Designing a minibinder against a DUF2914 domain protein

Our target was a DUF2914 domain-containing protein from Streptosporangiales, and the site was a patch of strands and neighbouring loops. Every structure and outcome here came from a model, so experiments might tell a different story.

The target sequence, possibly one domain of the protein: MLIGEGFPEVRGTSRDAELWALLFVKEAPLSRGQEVKIVWRMTGEGPLTIKATLPDGTTAKRTWGPEEHAGSTWERPGQEWGTGFVFPKRGCWKIELTRTQGKGHVWLAVA

The starting binder, 79 residues long: MTDEQIERAYEQFGLYYEYLSWLIERLPDRAFARRMARELEALHRRAAALKAGPGGRDSEAIRQIARDFARILERIEAQ

Folding the sequences together gives this model.
């Protein structure tokens, strides 16, 4: 049954914060050109800024957000935001998250 | 169902509510989207009521909620 399968989760590398990403896809890796919802949990303070880049300098399009959520059943520390992204090229993308206090990143594979 | 399975199921109901809400917002047929949104909201309320009530650990009731979430997703994917 679909409900029991869960969504992929990635713990970020961070400083002055804890960071997690939840990928609203049936399975990794992500698909280039296809919008994906990613939900973030990050501790620290202040508004969230997000940038997604490939090592060659290409940036991904953030189609919406970050939009802060009141909460969810996903229990991780910190505040929660949702974002939409379209990744135009395959590769290993660096998604950098910065708050007034707290900084981190995740690496996401795109096929 | 074990206690761990029950706790996991309720966590997943919340996550699928968020996922289906996002998918519904993207449906081009807005009349269909409004119908799906109403069904999803009703199911969300039923899940919350089940969890809070005396049947919150009733395996069959929980499985029925799970099947109802899956049915909404199937209808959306058939669009």
């Amino acid at each position: 049954m679909l409900i029991g399968e869960g969504f992929p989760e990635v713990r970020g590398t961070s400083r002055d914060a804890e960071l997690w990403a939840l990928l609203f896809v049936k399975e990794a890796p992500l698909s280039r050109g296809q919008e994906v919802k990613i939900v973030w949990r990050m501790t620290g303070e202040g508004p969230l800024t997000i940038k997604a880049t490939l090592p060659d300098g290409t940036t991904a399009k953030r189609t919406w957000g970050p939009e802060e959520h009141a909460g969810s059943t996903w229990e991780r520390p910190g505040q929660e935001w949702g974002t939409g992204f379209v990744f135009p090229k395959r590769g290993c993308w660096k998604i950098e998250l910065t708050r007034t206090q707290g900084k981190g990143h995740v690496w996401l594979a795109v096929a | 169902m074990t206690d761990e399975q029950i706790e996991r199921a309720y966590e997943q109901f919340g996550l699928y509510y968020e996922y289906l809400s996002w998918l519904i917002e993207r449906l081009p047929d807005r009349a269909f989207a409004r119908r799906m949104a109403r069904e999803l909201e009703a199911l969300h309320r039923r899940a919350a009521a089940l969890k809070a009530g005396p049947g919150g650990r009733d395996s069959e009731a929980i499985r029925q909620i799970a099947r109802d979430f899956a049915r909404i997703l199937e209808r959306i994917e058939a669009q």

The binder's first helix lay across the target's Phe7, Leu22, Phe24 and Trp74, while its third helix reached the target's Met1, Ile3 and Lys26. Each variant was made from the best design so far and compared with it.

1. Given Glu18→Ser in the first helix, predicted binding dropped sharply. Glu18 had packed against the target's Phe24, close to the like charge of its Glu80. Serine removed that possible repulsion, yet the model found no reliable pose, suggesting that the acidic side chain offered more than it cost.

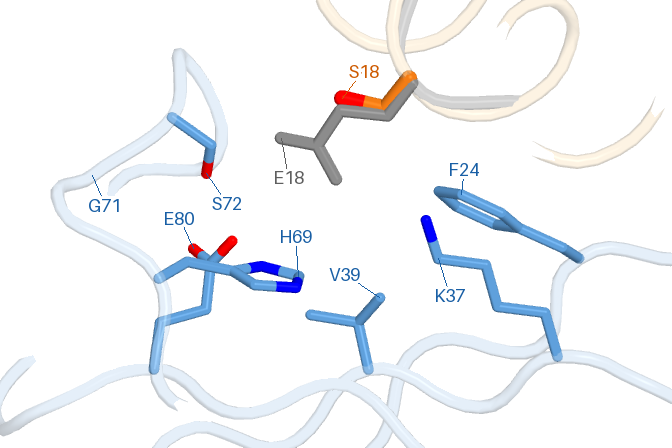
Glu18→Ser laid onto the earlier pose near the target's Phe24 and Glu80, with the old side chain gray, the new one orange and target residues blue. In every panel, a dashed line is a polar contact in that particular model; the description keeps to bonds found in a majority of the models.

2. Here Arg26→Asn, further along that helix, lowered predicted binding. Arg26 had formed a salt bridge with the target's Glu35, which a short, neutral asparagine could not reproduce. The placement became uncertain, so this design may have depended on that pairing.

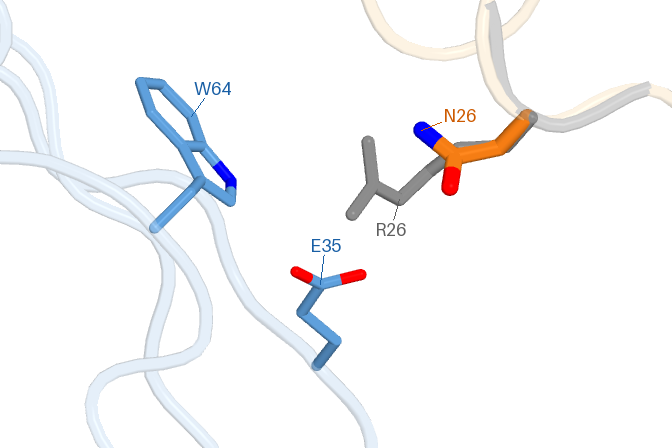
Arg26→Asn laid onto the earlier pose near the target's Glu35 and Trp64.

3. Introduced together, Leu15→Phe and Glu77→Trp greatly loosened modelled binding. Leu15, in the first helix, had nestled against the target's Phe7, Leu22 and Trp74, and Glu77, in the third, had paired with its Lys26. No dependable pose remained, and we could not separate the added bulk from the lost charge.

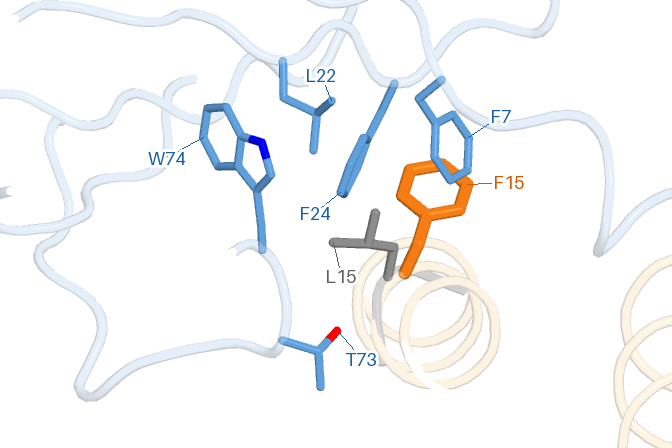
Leu15→Phe laid onto the earlier pose among the target's Phe7, Leu22 and Trp74.

4. With Gln12→Leu in the first helix, predicted binding fell steeply. Gln12 had only grazed the target's Gly6 and Phe7, and the variant could not be placed with confidence. Such light contact hardly explained the loss, although a glycine-rich loop can offer backbone groups that suit a polar neighbour.

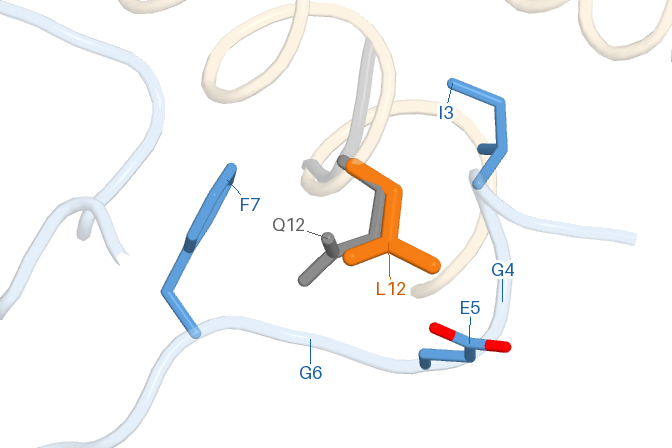
Gln12→Leu laid onto the earlier pose beside the target's Gly6 and Phe7.

5. At the same position, Gln12→Trp lowered computed binding severely. The glancing contact with the target's Gly6 and Phe7 gave way to an uncertain pose. Since leucine had fared similarly, this spot seemed to prefer the flexible amide to a hydrophobic side chain.

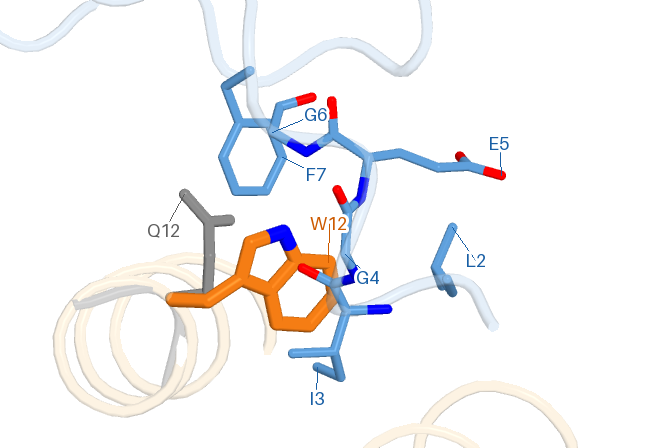
Gln12→Trp laid onto the earlier pose along the target's loop from Leu2 to Phe7.

6. Built into the first helix, Trp22→Arg greatly weakened predicted binding. Trp22 had rested on the target's Glu35, Val36, Lys37 and Trp64. Arginine yielded no trustworthy pose, perhaps because it gave up the broad ring and brought positive charge near Lys37.

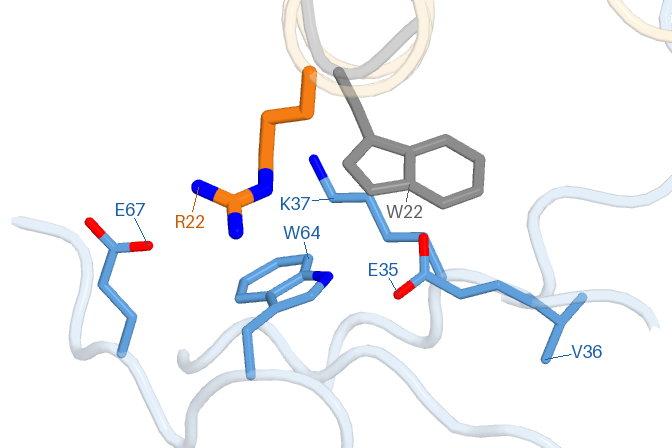
Trp22→Arg near the target's Glu35, Val36, Lys37 and Trp64.

7. Modelled binding, given Glu18→Phe and Arg63→His, dropped a long way. Glu18 had lain against the target's Phe24, whereas Arg63, in the third helix, had just brushed its Met1. The complex became uncertain, and neither mutation could be singled out.

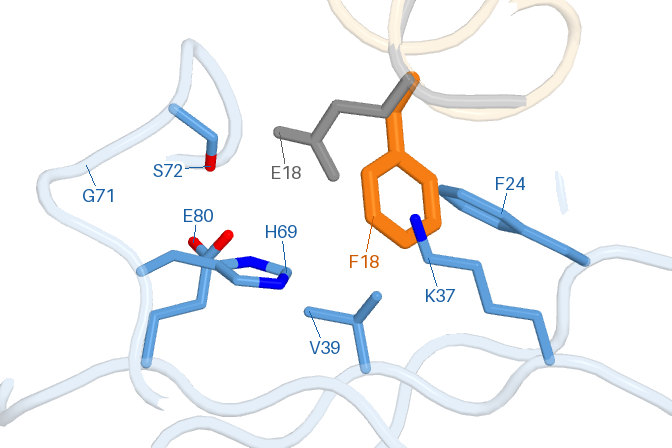
Glu18→Phe laid onto the earlier pose near the target's Phe24, Lys37 and Glu80.

8. Here Glu11→Ile, in the first helix, raised predicted binding. Like the glutamate, isoleucine packed on the target's Thr73 and kept a backbone hydrogen bond to it, but it also reached the target's Glu75. Extra packing and one less negative charge near that acid plausibly helped. We carried Ile11 forward.

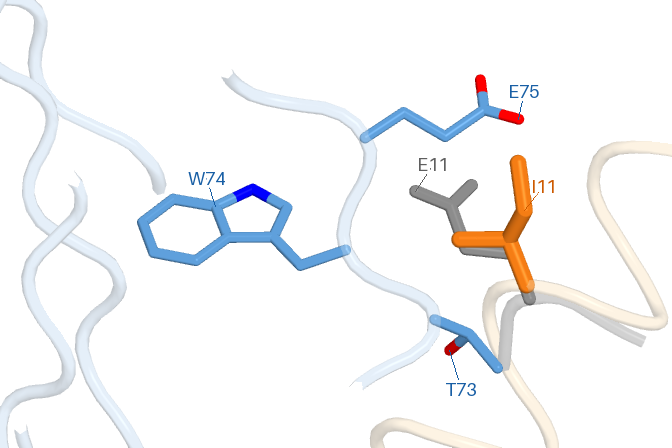
Glu11→Ile beside the target's Thr73, Trp74 and Glu75.

9. Engineered into the best design so far, Glu18→Arg loosened predicted binding drastically. Glutamate had still packed on the target's Phe24, but arginine left the pose unresolved. A positive charge might have suited the target's Glu80, though a long cation could also have crowded the site or repelled its Lys37.

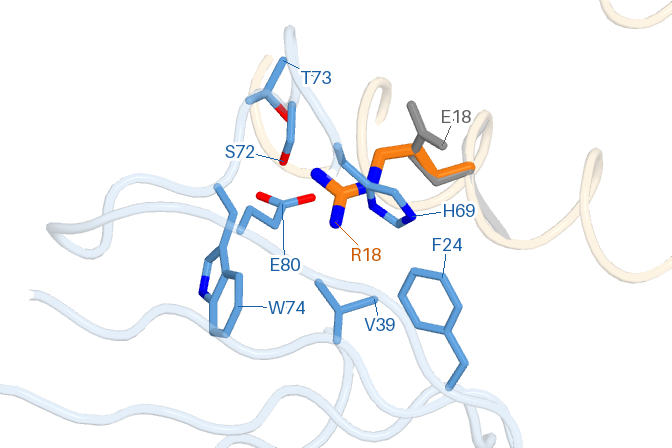
Glu18→Arg laid onto the earlier pose near the target's Phe24, Trp74 and Glu80.

10. Given Glu77→Tyr in the third helix, computed binding plunged. Tyrosine could not keep the salt bridge to the target's Lys26, and no convincing pose emerged. This single mutation suggested that the charge pair mattered in its own right.

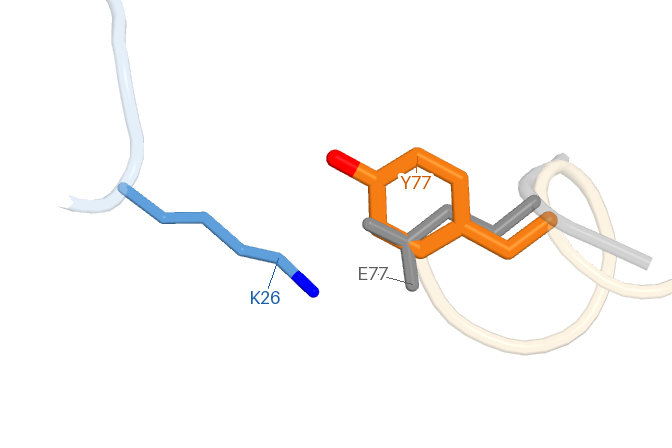
Glu77→Tyr laid onto the earlier pose next to the target's Lys26.

11. This time Glu18→Asp raised predicted binding. Aspartate kept the charge and the packing on the target's Phe24, while elsewhere the binder's Phe69 lost touch with the target's Ile3. Those contacts did not explain the gain, although a shorter acid may simply have fitted better. Asp18 was retained.

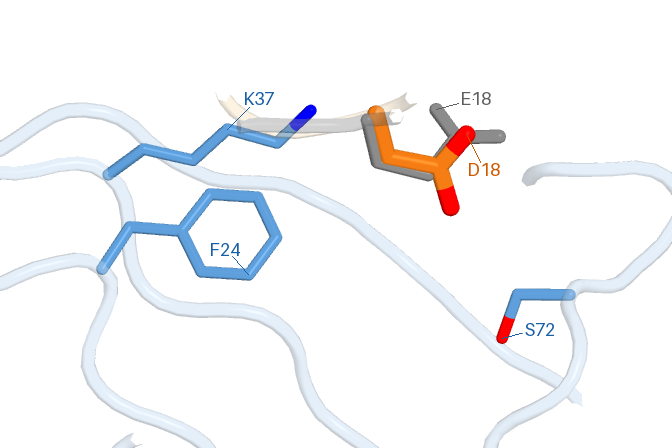
Glu18→Asp near the target's Phe24, Lys37 and Ser72.

12. Added together in the first helix, Leu15→Gln and Tyr16→Trp tightened modelled binding. Gln15 kept leucine's contacts with the target's Phe7 and Leu22 but gave up Trp74. Trp16 stayed on the target's Phe7 and traded Leu2 for Met1. Elsewhere, the binder's Gln12 gained a hydrogen bond to the backbone of the target's Gly4, and its Asp18 a salt bridge to the target's Lys37. The helix may have settled into a better polar fit, though neither mutation could take sole credit. Both went forward.

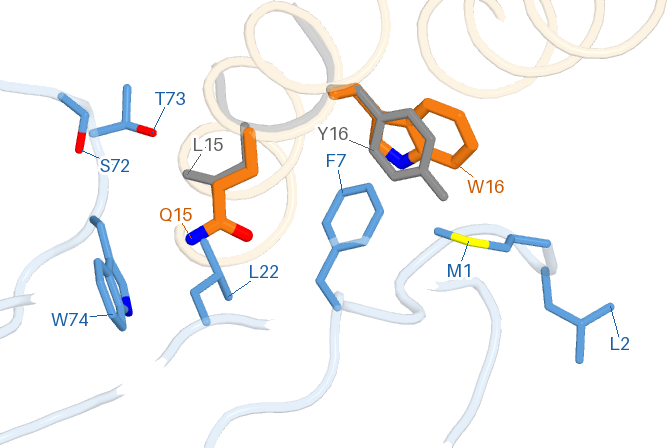
Leu15→Gln and Tyr16→Trp among the target's Met1, Leu2, Phe7, Leu22 and Trp74.

13. With Glu77→Val, predicted binding dropped sharply. Small, nonpolar valine offered no charge to the target's Lys26, and the placement became doubtful. Its resemblance to the tyrosine result pointed to the missing acid more than to size.

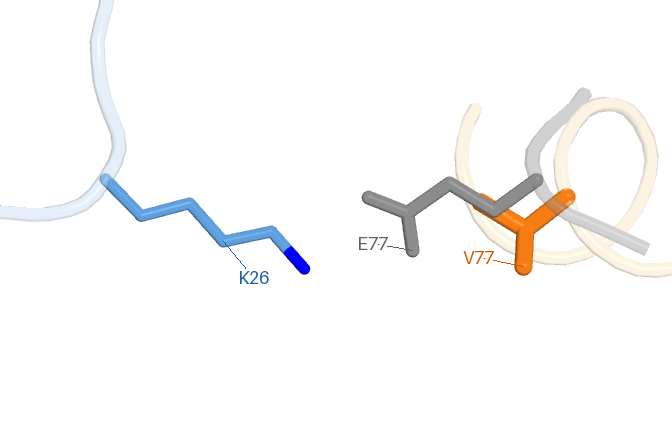
Glu77→Val laid onto the earlier pose beside the target's Lys26.

14. Here Tyr19→Gly, in the first helix, lowered computed binding heavily. Tyr19 had packed against the target's Phe7 and Phe24, and without it the model settled on no firm pose. Glycine probably emptied that aromatic cluster and may also have destabilized the helix.

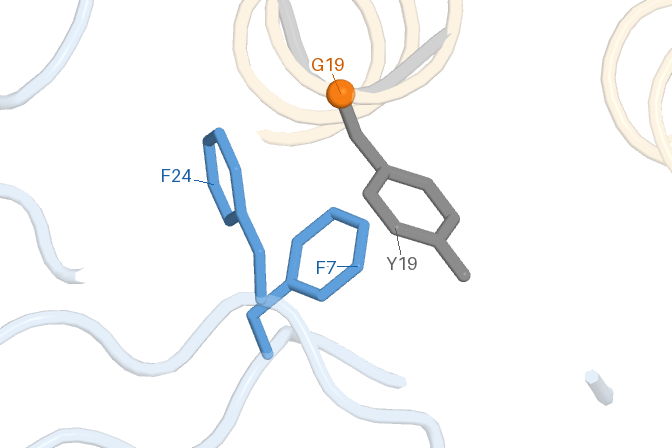
Tyr19→Gly laid onto the earlier pose near the target's Phe7 and Phe24.

15. Combined in the best design so far, Asp18→Leu and Arg26→Leu greatly loosened predicted binding. Leu18 packed on the target's Phe24, Val39, Ser72, Trp74 and Glu80, and exchanged the salt bridge to Lys37 for a backbone hydrogen bond. Leu26 lost the target's Glu35 and found no lasting partner. The binder's Gly14 and Gln15 gained hydrogen bonds, but its Ile11 lost the one to Thr73, Gln15 left Phe7, and Glu77 parted from the target's Lys26. Broader packing apparently could not make up for the lost charge pairs.

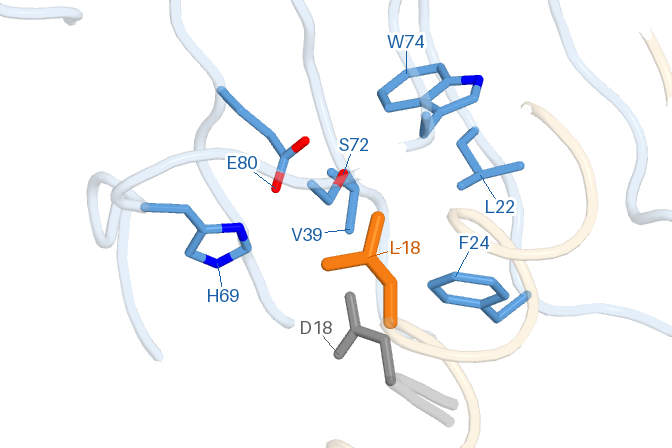
Asp18→Leu among the target's Phe24, Val39, Trp74 and Glu80.

16. Given Glu77→Trp alone, modelled binding fell steeply. The salt bridge to the target's Lys26 was again gone, and the pose was unreliable. Tryptophan can stack against lysine, but here that seemed a poor substitute for an opposite charge.

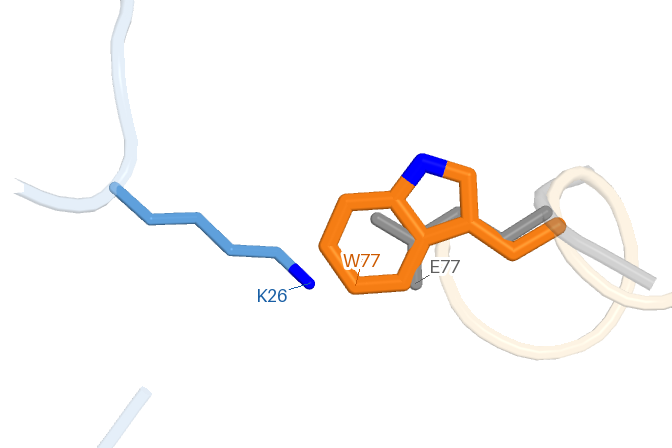
Glu77→Trp laid onto the earlier pose near the target's Lys26.

17. In the third helix, Leu73→Phe lowered predicted binding. Leucine had only skimmed the target's Lys26, whereas phenylalanine packed against it. The added contact did not account for the decline, though the ring may have crowded a lysine that also served the binder's Glu77.

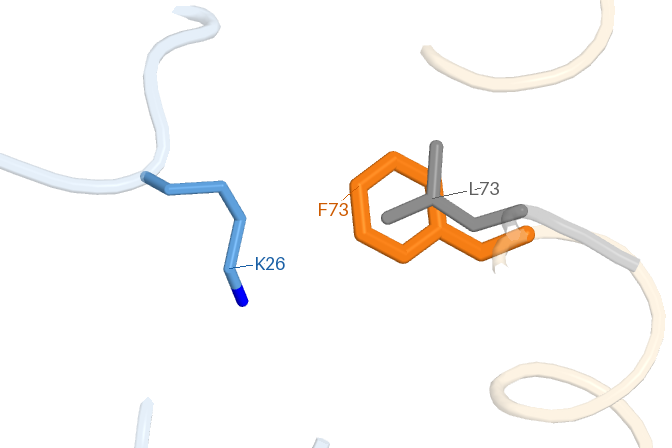
Leu73→Phe beside the target's Lys26.

18. Engineered into the best design so far, Arg26→Asn roughly preserved predicted binding. The salt bridge to the target's Glu35 disappeared, and asparagine made no persistent contact. The same mutation had hurt the starting design, so the interactions gained since may have made this bridge dispensable. With no clear gain, Arg26 stayed.

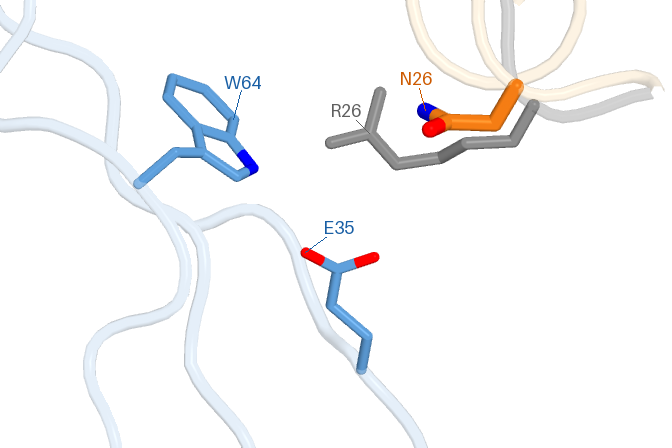
Arg26→Asn near the target's Glu35 and Trp64.

19. Computed binding, given Ile11→Val and Asp18→Ile, dropped dramatically. Ile11 had packed on the target's Thr73 and Glu75, and Asp18 had touched its Phe24 and paired with its Lys37. No credible pose survived. Losing the acid fitted the earlier pattern, but the smaller valine may have contributed too.

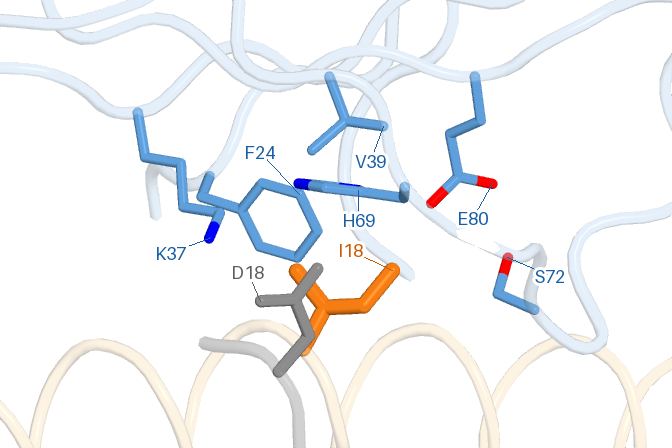
Asp18→Ile near the target's Phe24, Lys37 and Glu80.

The best design overall was variant 12, carrying Glu11→Ile, Leu15→Gln, Tyr16→Trp and Glu18→Asp. It had a confidently modelled interface and was predicted to bind far better than the start.

Its sequence: MTDEQIERAYIQFGQWYDYLSWLIERLPDRAFARRMARELEALHRRAAALKAGPGGRDSEAIRQIARDFARILERIEAQ

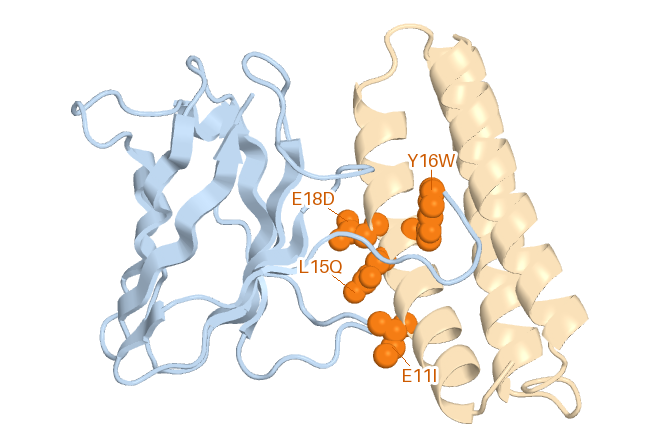
The final complex, with the target pale blue, the binder pale orange and side chains that differ from the start as orange spheres.

So what did this target want? Along the binder's first helix, the predictions favored aromatic rings: Tyr19 against the target's Phe7 and Phe24, and Trp22 over its Glu35, Val36 and Lys37. They favored isoleucine over glutamate at position 11, beside the target's Thr73 and Glu75, and polar Gln12 by its Gly4 backbone. Gln15 and Trp16, both on the target's Phe7, were supported only as a pair.

The predictions also favored acids facing the target's lysines: a short Asp18 by Lys37, despite nearby Glu80, and Glu77 by Lys26. The binder's Arg26, paired with the target's Glu35, mattered less in the improved design. They argued against giving up either acid, removing the ring at 19 or 22, making position 12 hydrophobic, or enlarging the binder's Leu73 to phenylalanine.